The target is a TPR repeat-containing protein from Scytonemataceae.

Target sequence: MHKSFEEYEQFIEEYNKFLQDYARSSELITAMKTLQQQNPQASLLYQEAVQAHIDATNAYIKTVAMYKQLVLKWLLVAESCHKHR

Starting binder sequence: MSEMEEFIEKQEKIVDYQRELLKEIEKDVDIINDVFDELGDDSEYVEDFKEESKDIIEYLEDEIDEASKDIKRLKEIVEELQ

Computed backbone of the complex, before any changes:
Amino acid sequence: MHKSFEEYEQFIEEYNKFLQDYARSSELITAMKTLQQQNPQASLLYQEAVQAHIDATNAYIKTVAMYKQLVLKWLLVAESCHKHR
Amino acid sequence: MSEMEEFIEKQEKIVDYQRELLKEIEKDVDIINDVFDELGDDSEYVEDFKEESKDIIEYLEDEIDEASKDIKRLKEIVEELQ
Repeated sequence: MHKSFEEYEQFIEEYNKFLQDYARSSELITAMKTLQQQNPQASLLYQEAVQAHIDATNAYIKTVAMYKQLVLKWLLVAESCHKHR
Repeated sequence: MSEMEEFIEKQEKIVDYQRELLKEIEKDVDIINDVFDELGDDSEYVEDFKEESKDIIEYLEDEIDEASKDIKRLKEIVEELQ
């Protein structure tokens, strides 16, 4: 239980890091769309926006994996308590 | 409502929020793909991005659904232990 709580705090920290990556990704994607409409020759911004999206998506994959493992651990502990009734 | 039941209800809300975030990521993929289509870019990089993005979204949907299912089972057990 104490270890599970520490892992939950780690998930929260990683989730906050993901949110920062996502905010940057969202800003660059919006800029990419706007720039496409105004200056279709701005290829460097497209690469930066796509890379920021990939980085944010990878951070999100990590946070979902951490959360799934936390939930499974909570469930296994609860099932153990249920069996000892 | 017990502290454990309140904690579980918070987890149900976290799963709901994760589903909404995945929808936002999917929408961002659509925006990127629309820009690629407007540029006429059908390079291997663009094809790989489209395929990988679809696979990742499906993977994340499955992972979030598994966590949601486990939270529902956890809720049942907590109610039975009281």

All structures and effects on binding described here were predicted by computer, and none was measured.

The first variant carried E24D, which would probably leave binding untouched relative to its parent, the best design so far. Glu24, in the binder's first helix, only grazed the target's Tyr22, and the shorter aspartate did the same. Elsewhere, binder Glu80 lost a backbone hydrogen bond to target Arg85. The starting design remained the parent.

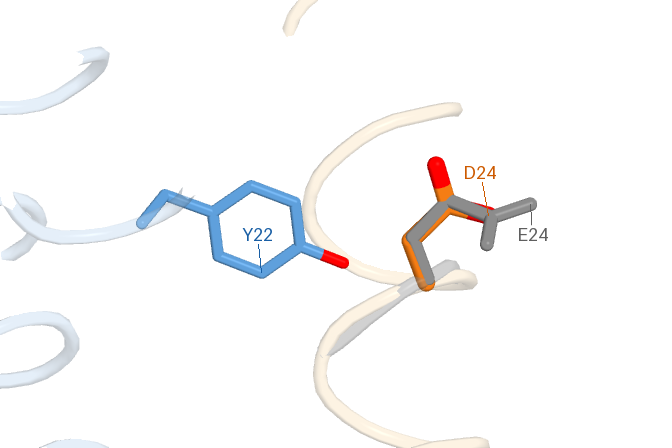
E24D near target Tyr22, with the old side chain in gray, the new one in orange and target residues in blue. Only one of the repeated predictions is pictured each time, with dashes for its possible hydrogen bonds; the text goes by what most predictions agree on, which may be fewer bonds.

Carrying F7I, the binder was predicted to bind like the parent. Phe7, early in the first helix, lay against the target's Tyr8 and Trp74, whereas isoleucine found no steady partner. Binder Glu80 and Leu81 also lost their contacts with target Arg85. Aromatic rings often pair favorably, but this cluster apparently did not depend on the binder's ring. The substitution was not kept.

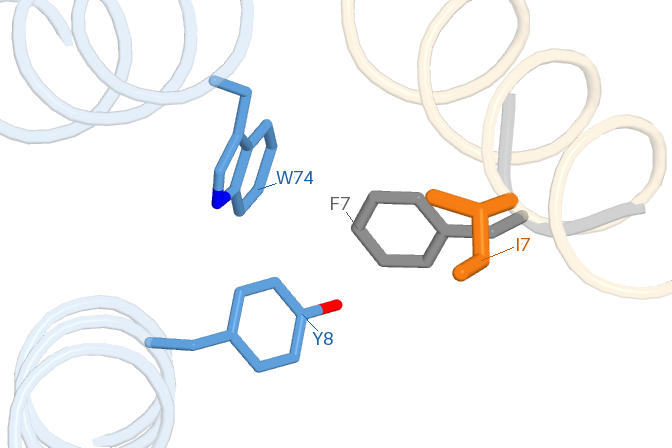
F7I with target Tyr8 and Trp74.

Predicted affinity for the L39M variant stayed the same, so the parent stood. Leu39, at the end of the first helix, rested against the target's Gln36 and Tyr46, and methionine retained only Tyr46. Exchanging one nonpolar side chain for a more flexible one seemed to offer nothing new.

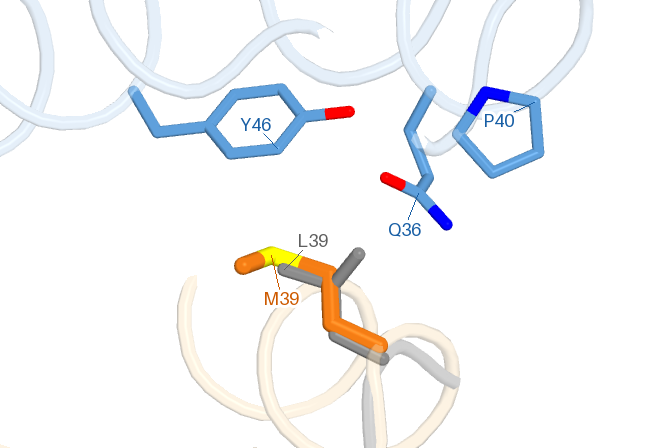
L39M with target Gln36, Pro40 and Tyr46.

Versus the parent, the I25V variant was probably an equally good binder, and it was set aside. Ile25, in the first helix, leaned on target Tyr60, while the smaller valine touched both Tyr60 and Tyr22 of the target. Binder Leu22 gained a backbone hydrogen bond to Tyr60, and binder Leu21 lost target Tyr15. Either branched hydrophobic residue appeared to suit this aromatic surface.

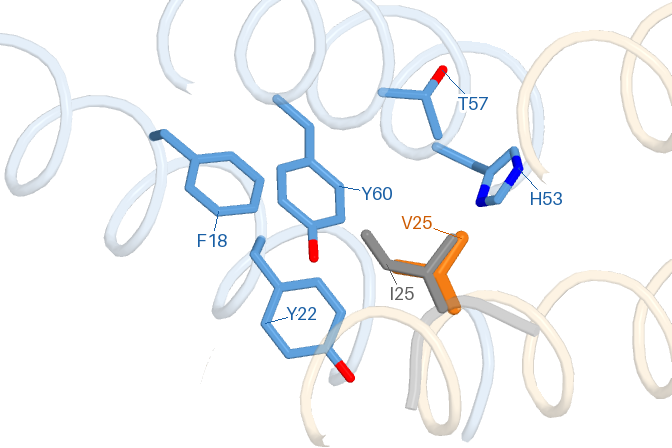
I25V with target Phe18, Tyr22, His53, Thr57 and Tyr60.

The takeaway for V15M was that predicted binding held steady. Both valine and methionine reached from the first helix to target Tyr67, so the extra length found no new partner. Binder Gln18 gained a hydrogen bond to target Tyr60, while binder Ala67 lost touch with target Tyr67. Valine stayed.

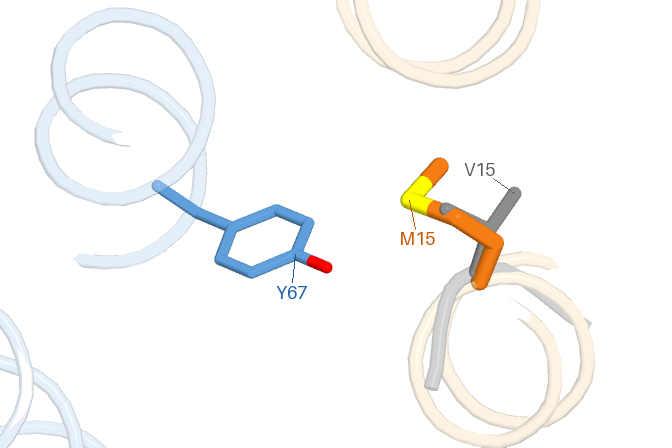
V15M beside target Tyr67.

With L39R, the binder was expected to hold the target more tightly. Arginine preserved leucine's contacts with the target's Gln36 and Tyr46 and added a hydrogen bond to Gln36. Binder Phe36 also came against Tyr46. Arginine has a nonpolar stem that can lie along a ring and a charged tip that donates hydrogen bonds. Since methionine had brought no gain, that combination plausibly suited this partly polar site. This variant became the parent.

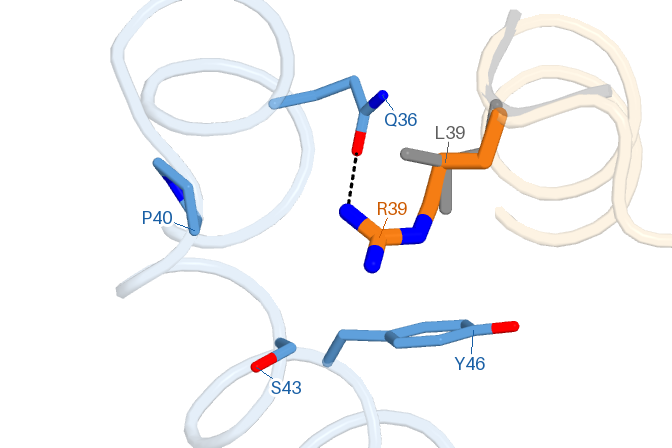
L39R with target Gln36, Pro40, Ser43 and Tyr46.

Making Q18L in the new parent would probably leave binding unchanged. Gln18, midway along the first helix, shared a backbone hydrogen bond with target Tyr60. Leucine kept it and also nestled against the target's Tyr60 and Tyr67, but binder Arg39 lost its hydrogen bond to target Gln36. The changes may have offset each other, or each may have mattered little. Only L39R went forward.

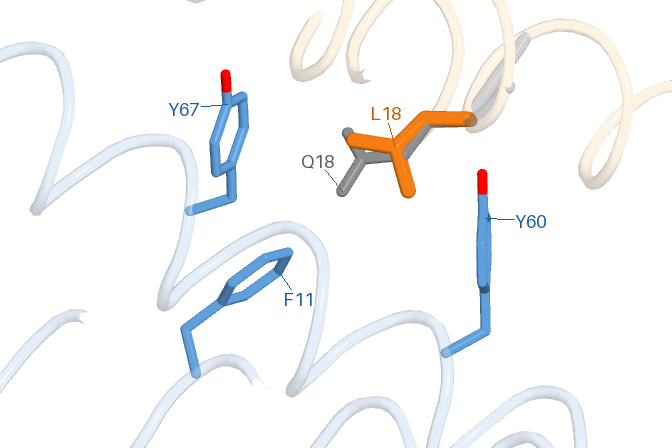
Q18L with target Phe11, Tyr60 and Tyr67.

Carrying I77L, the binder was modelled as binding much like the parent. Late in the second helix, isoleucine and leucine both met the target's Ala78, Glu79 and His82. They have the same size and differ in branching, which this surface seemed not to distinguish. Isoleucine was retained.

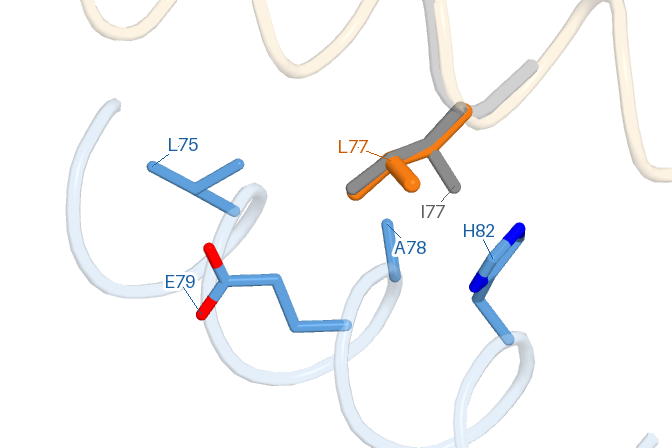
I77L with target Leu75, Ala78, Glu79 and His82.

Predicted affinity for the A67L variant did not move, and the parent was unchanged. Binder Ala67, in the second helix, touched target Tyr67, and leucine extended that reach to target Lys68 and Val71. Binder Leu81 also gained target Cys81. However, the binder's Val15, Ile64 and Glu66 lost close contact with the target's Tyr67, Val64 and Lys68, respectively. The added bulk seemed to redistribute the packing without improving it.

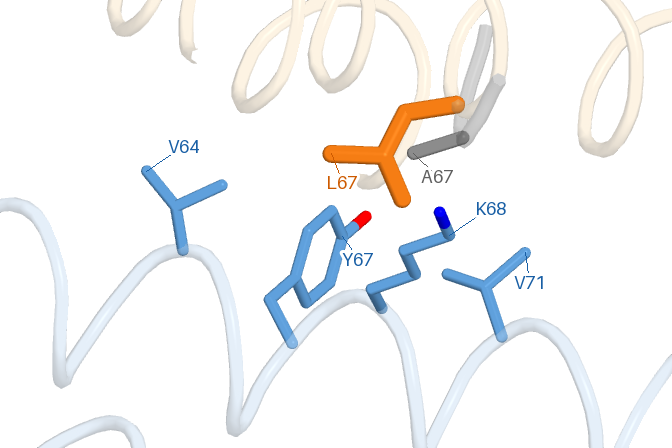
A67L with target Val64, Tyr67, Lys68 and Val71.

Against the parent, the L74I variant was probably just as good a binder, and it was not adopted. Binder Leu74, in the second helix, sat against the target's Trp74 and Leu75, as did isoleucine. This hydrophobic patch apparently accepted either shape.

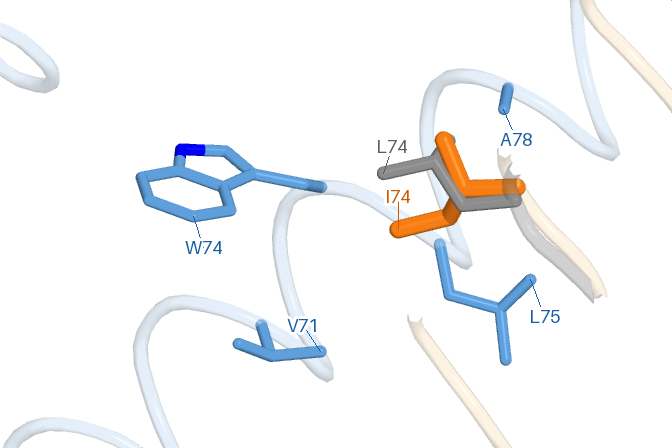
L74I with target Val71, Trp74, Leu75 and Ala78.

For K10E, computed binding held steady, so lysine remained. Lys10, in the first helix, only brushed target Tyr8, and glutamate made no lasting contact, although neighboring binder Gln11 settled against that tyrosine. Tolerance of a charge reversal suggested that this position lay outside the working interface.

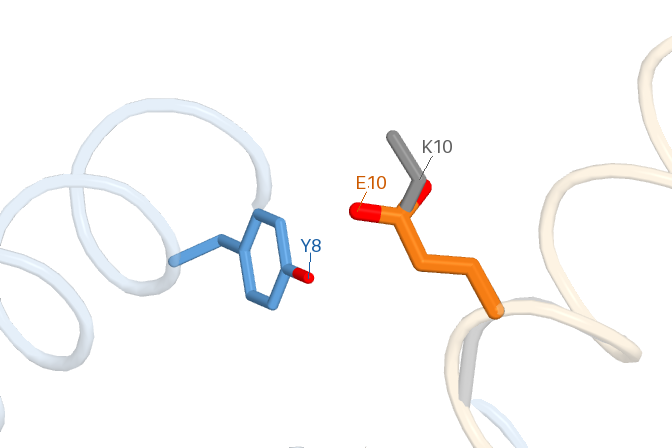
K10E near target Tyr8.

With L22Y in place, the binder was expected to hold the target as before. Binder Leu22, in the first helix, lay against target Tyr60, but the larger tyrosine only skimmed it. Binder Ile56 gained target Thr57, and binder Ala67 lost target Tyr67. Placing a ring near another ring did not ensure that they would stack, and leucine was kept.

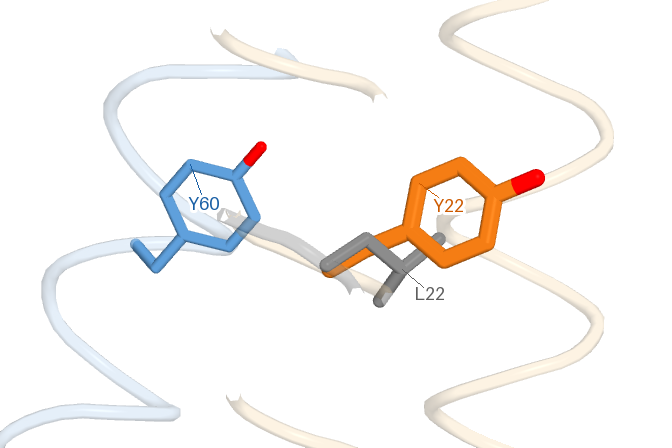
L22Y beside target Tyr60.

Introducing L81M would probably leave binding as it was. Leu81, next to the binder's C-terminus, touched the target's His82 and Arg85, whereas methionine met only Arg85. The histidine contact therefore seemed dispensable at this position. The parent stood.

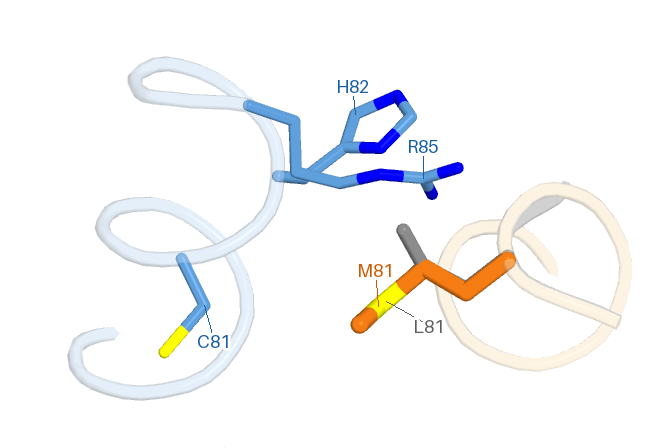
L81M with target Cys81, His82 and Arg85.

Carrying L81E, the binder was predicted to match the parent. Glutamate also gave up target His82 and stayed against Arg85, but formed no salt bridge despite the opposite charges. Together with the methionine result, this suggested a forgiving helix end with little preference between nonpolar and acidic side chains. Leu81 remained.

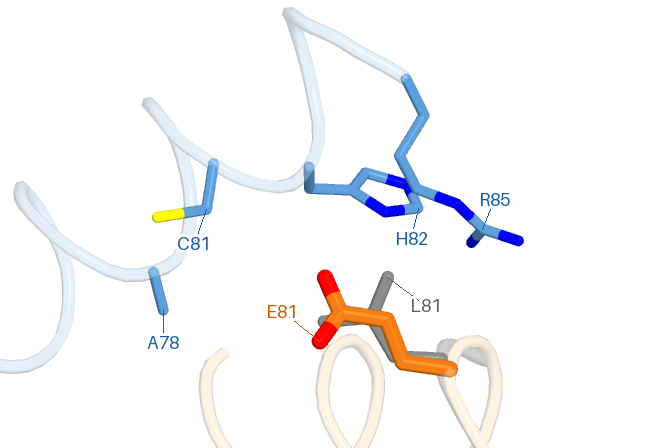
L81E with target Ala78, Cys81, His82 and Arg85.

Predicted affinity for the E63D variant stayed level, and it was not kept. Glu63, in the second helix, lay alongside target Lys68 and formed a salt bridge with it, and the shorter aspartate did both. Elsewhere, binder Leu22 lost target Tyr60, binder Phe36 lost target Tyr46, and binder Arg39 lost its hydrogen bond to target Gln36. Those contacts alone were thus unlikely to explain the earlier predicted gain from arginine.

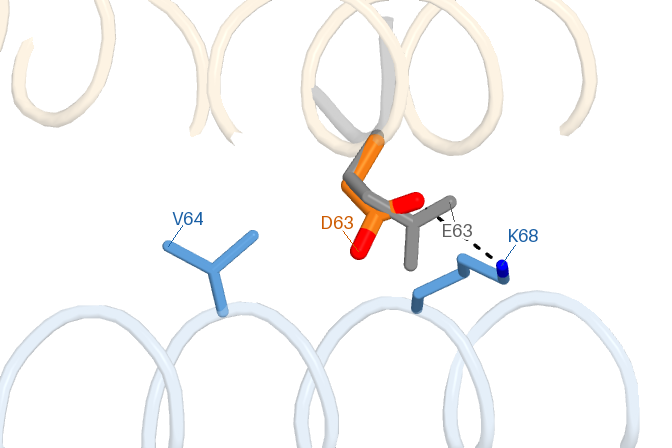
E63D with target Val64 and Lys68.

Versus the parent, the L21K variant was probably the stronger binder. Leu21, in the first helix, sat among the target's Tyr15, Phe18 and Tyr60. Lysine kept Phe18 and Tyr60 but exchanged Tyr15 for target Tyr22, while binder Val15 lost target Tyr67. Lysine's carbon chain can lie across aromatic rings, and its positive tip can interact with their faces or remain in water. That may have suited this cluster, though no new hydrogen bond or salt bridge accounted for the gain. This variant, carrying both L39R and L21K, became the parent.

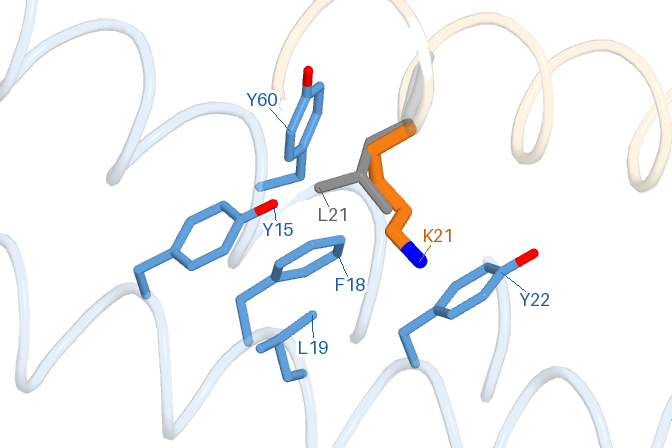
L21K with target Tyr15, Phe18, Leu19, Tyr22 and Tyr60.

The takeaway for E24S was that predicted binding was unaltered. Serine, like glutamate, made only glancing contact with target Tyr22, while binder Ile32 gained target Val50. As aspartate had also been neutral here, neither length nor charge seemed important at this position. Glutamate stayed.

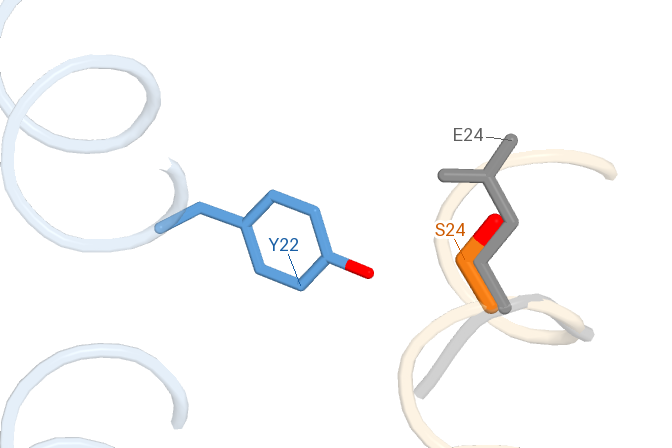
E24S near target Tyr22.

The best design overall combined L21K and L39R. It was predicted to bind far better than the starting design, with a confidently modelled interface.

Final binder sequence: MSEMEEFIEKQEKIVDYQREKLKEIEKDVDIINDVFDERGDDSEYVEDFKEESKDIIEYLEDEIDEASKDIKRLKEIVEELQ

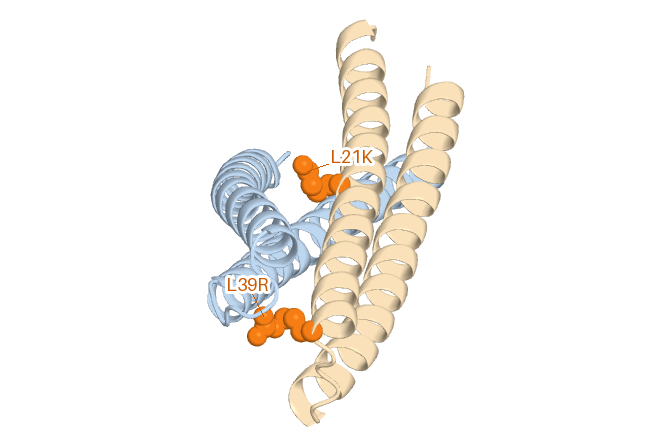
The final complex, with the target in pale blue, the binder in pale orange and the side chains that differ from the start as orange spheres.

For this target, the predictions favored two largely hydrophobic helix faces, with long, positively charged side chains at binder positions 21 and 39. Lysine suited position 21, against the target's Phe18, Tyr22 and Tyr60. Arginine suited position 39, where in the final model it lay along target Tyr46 and hydrogen-bonded to target Gln36 and the backbone of target Ala42.

Nonpolar residues carried much of the remaining interface. The binder's Ile14, Ile25, Leu60, Ile71 and Leu74 covered the target's Phe11, Phe18, Tyr60, Val64, Tyr67 and Trp74. The binder's Ile31, Ile32, Val35, Phe36 and Phe49 covered the surface around target Ile29, Met32, Val50 and His53. Among the polar contacts, binder Gln11 hydrogen-bonded to target Tyr8 and Tyr67, and binder Asp28 to target Tyr22. Binder Glu63 and Glu66 paired with target Lys68, and binder Arg73 with target Glu79. Most of these positions were never varied, so their apparent preferences rest on modelled contacts alone.

No substitution was predicted to be clearly harmful, so the things to avoid are those that brought no gain. The predictions did not reward extra bulk at binder positions 15, 22 or 67, a nonpolar residue at 18, conservative swaps at 25, 63, 74 or 77, or the changes tried at the peripheral positions 7, 10, 24 and 81. They favored side chains with a nonpolar stem and a positive tip at 21 and 39, beside the target's aromatic rings.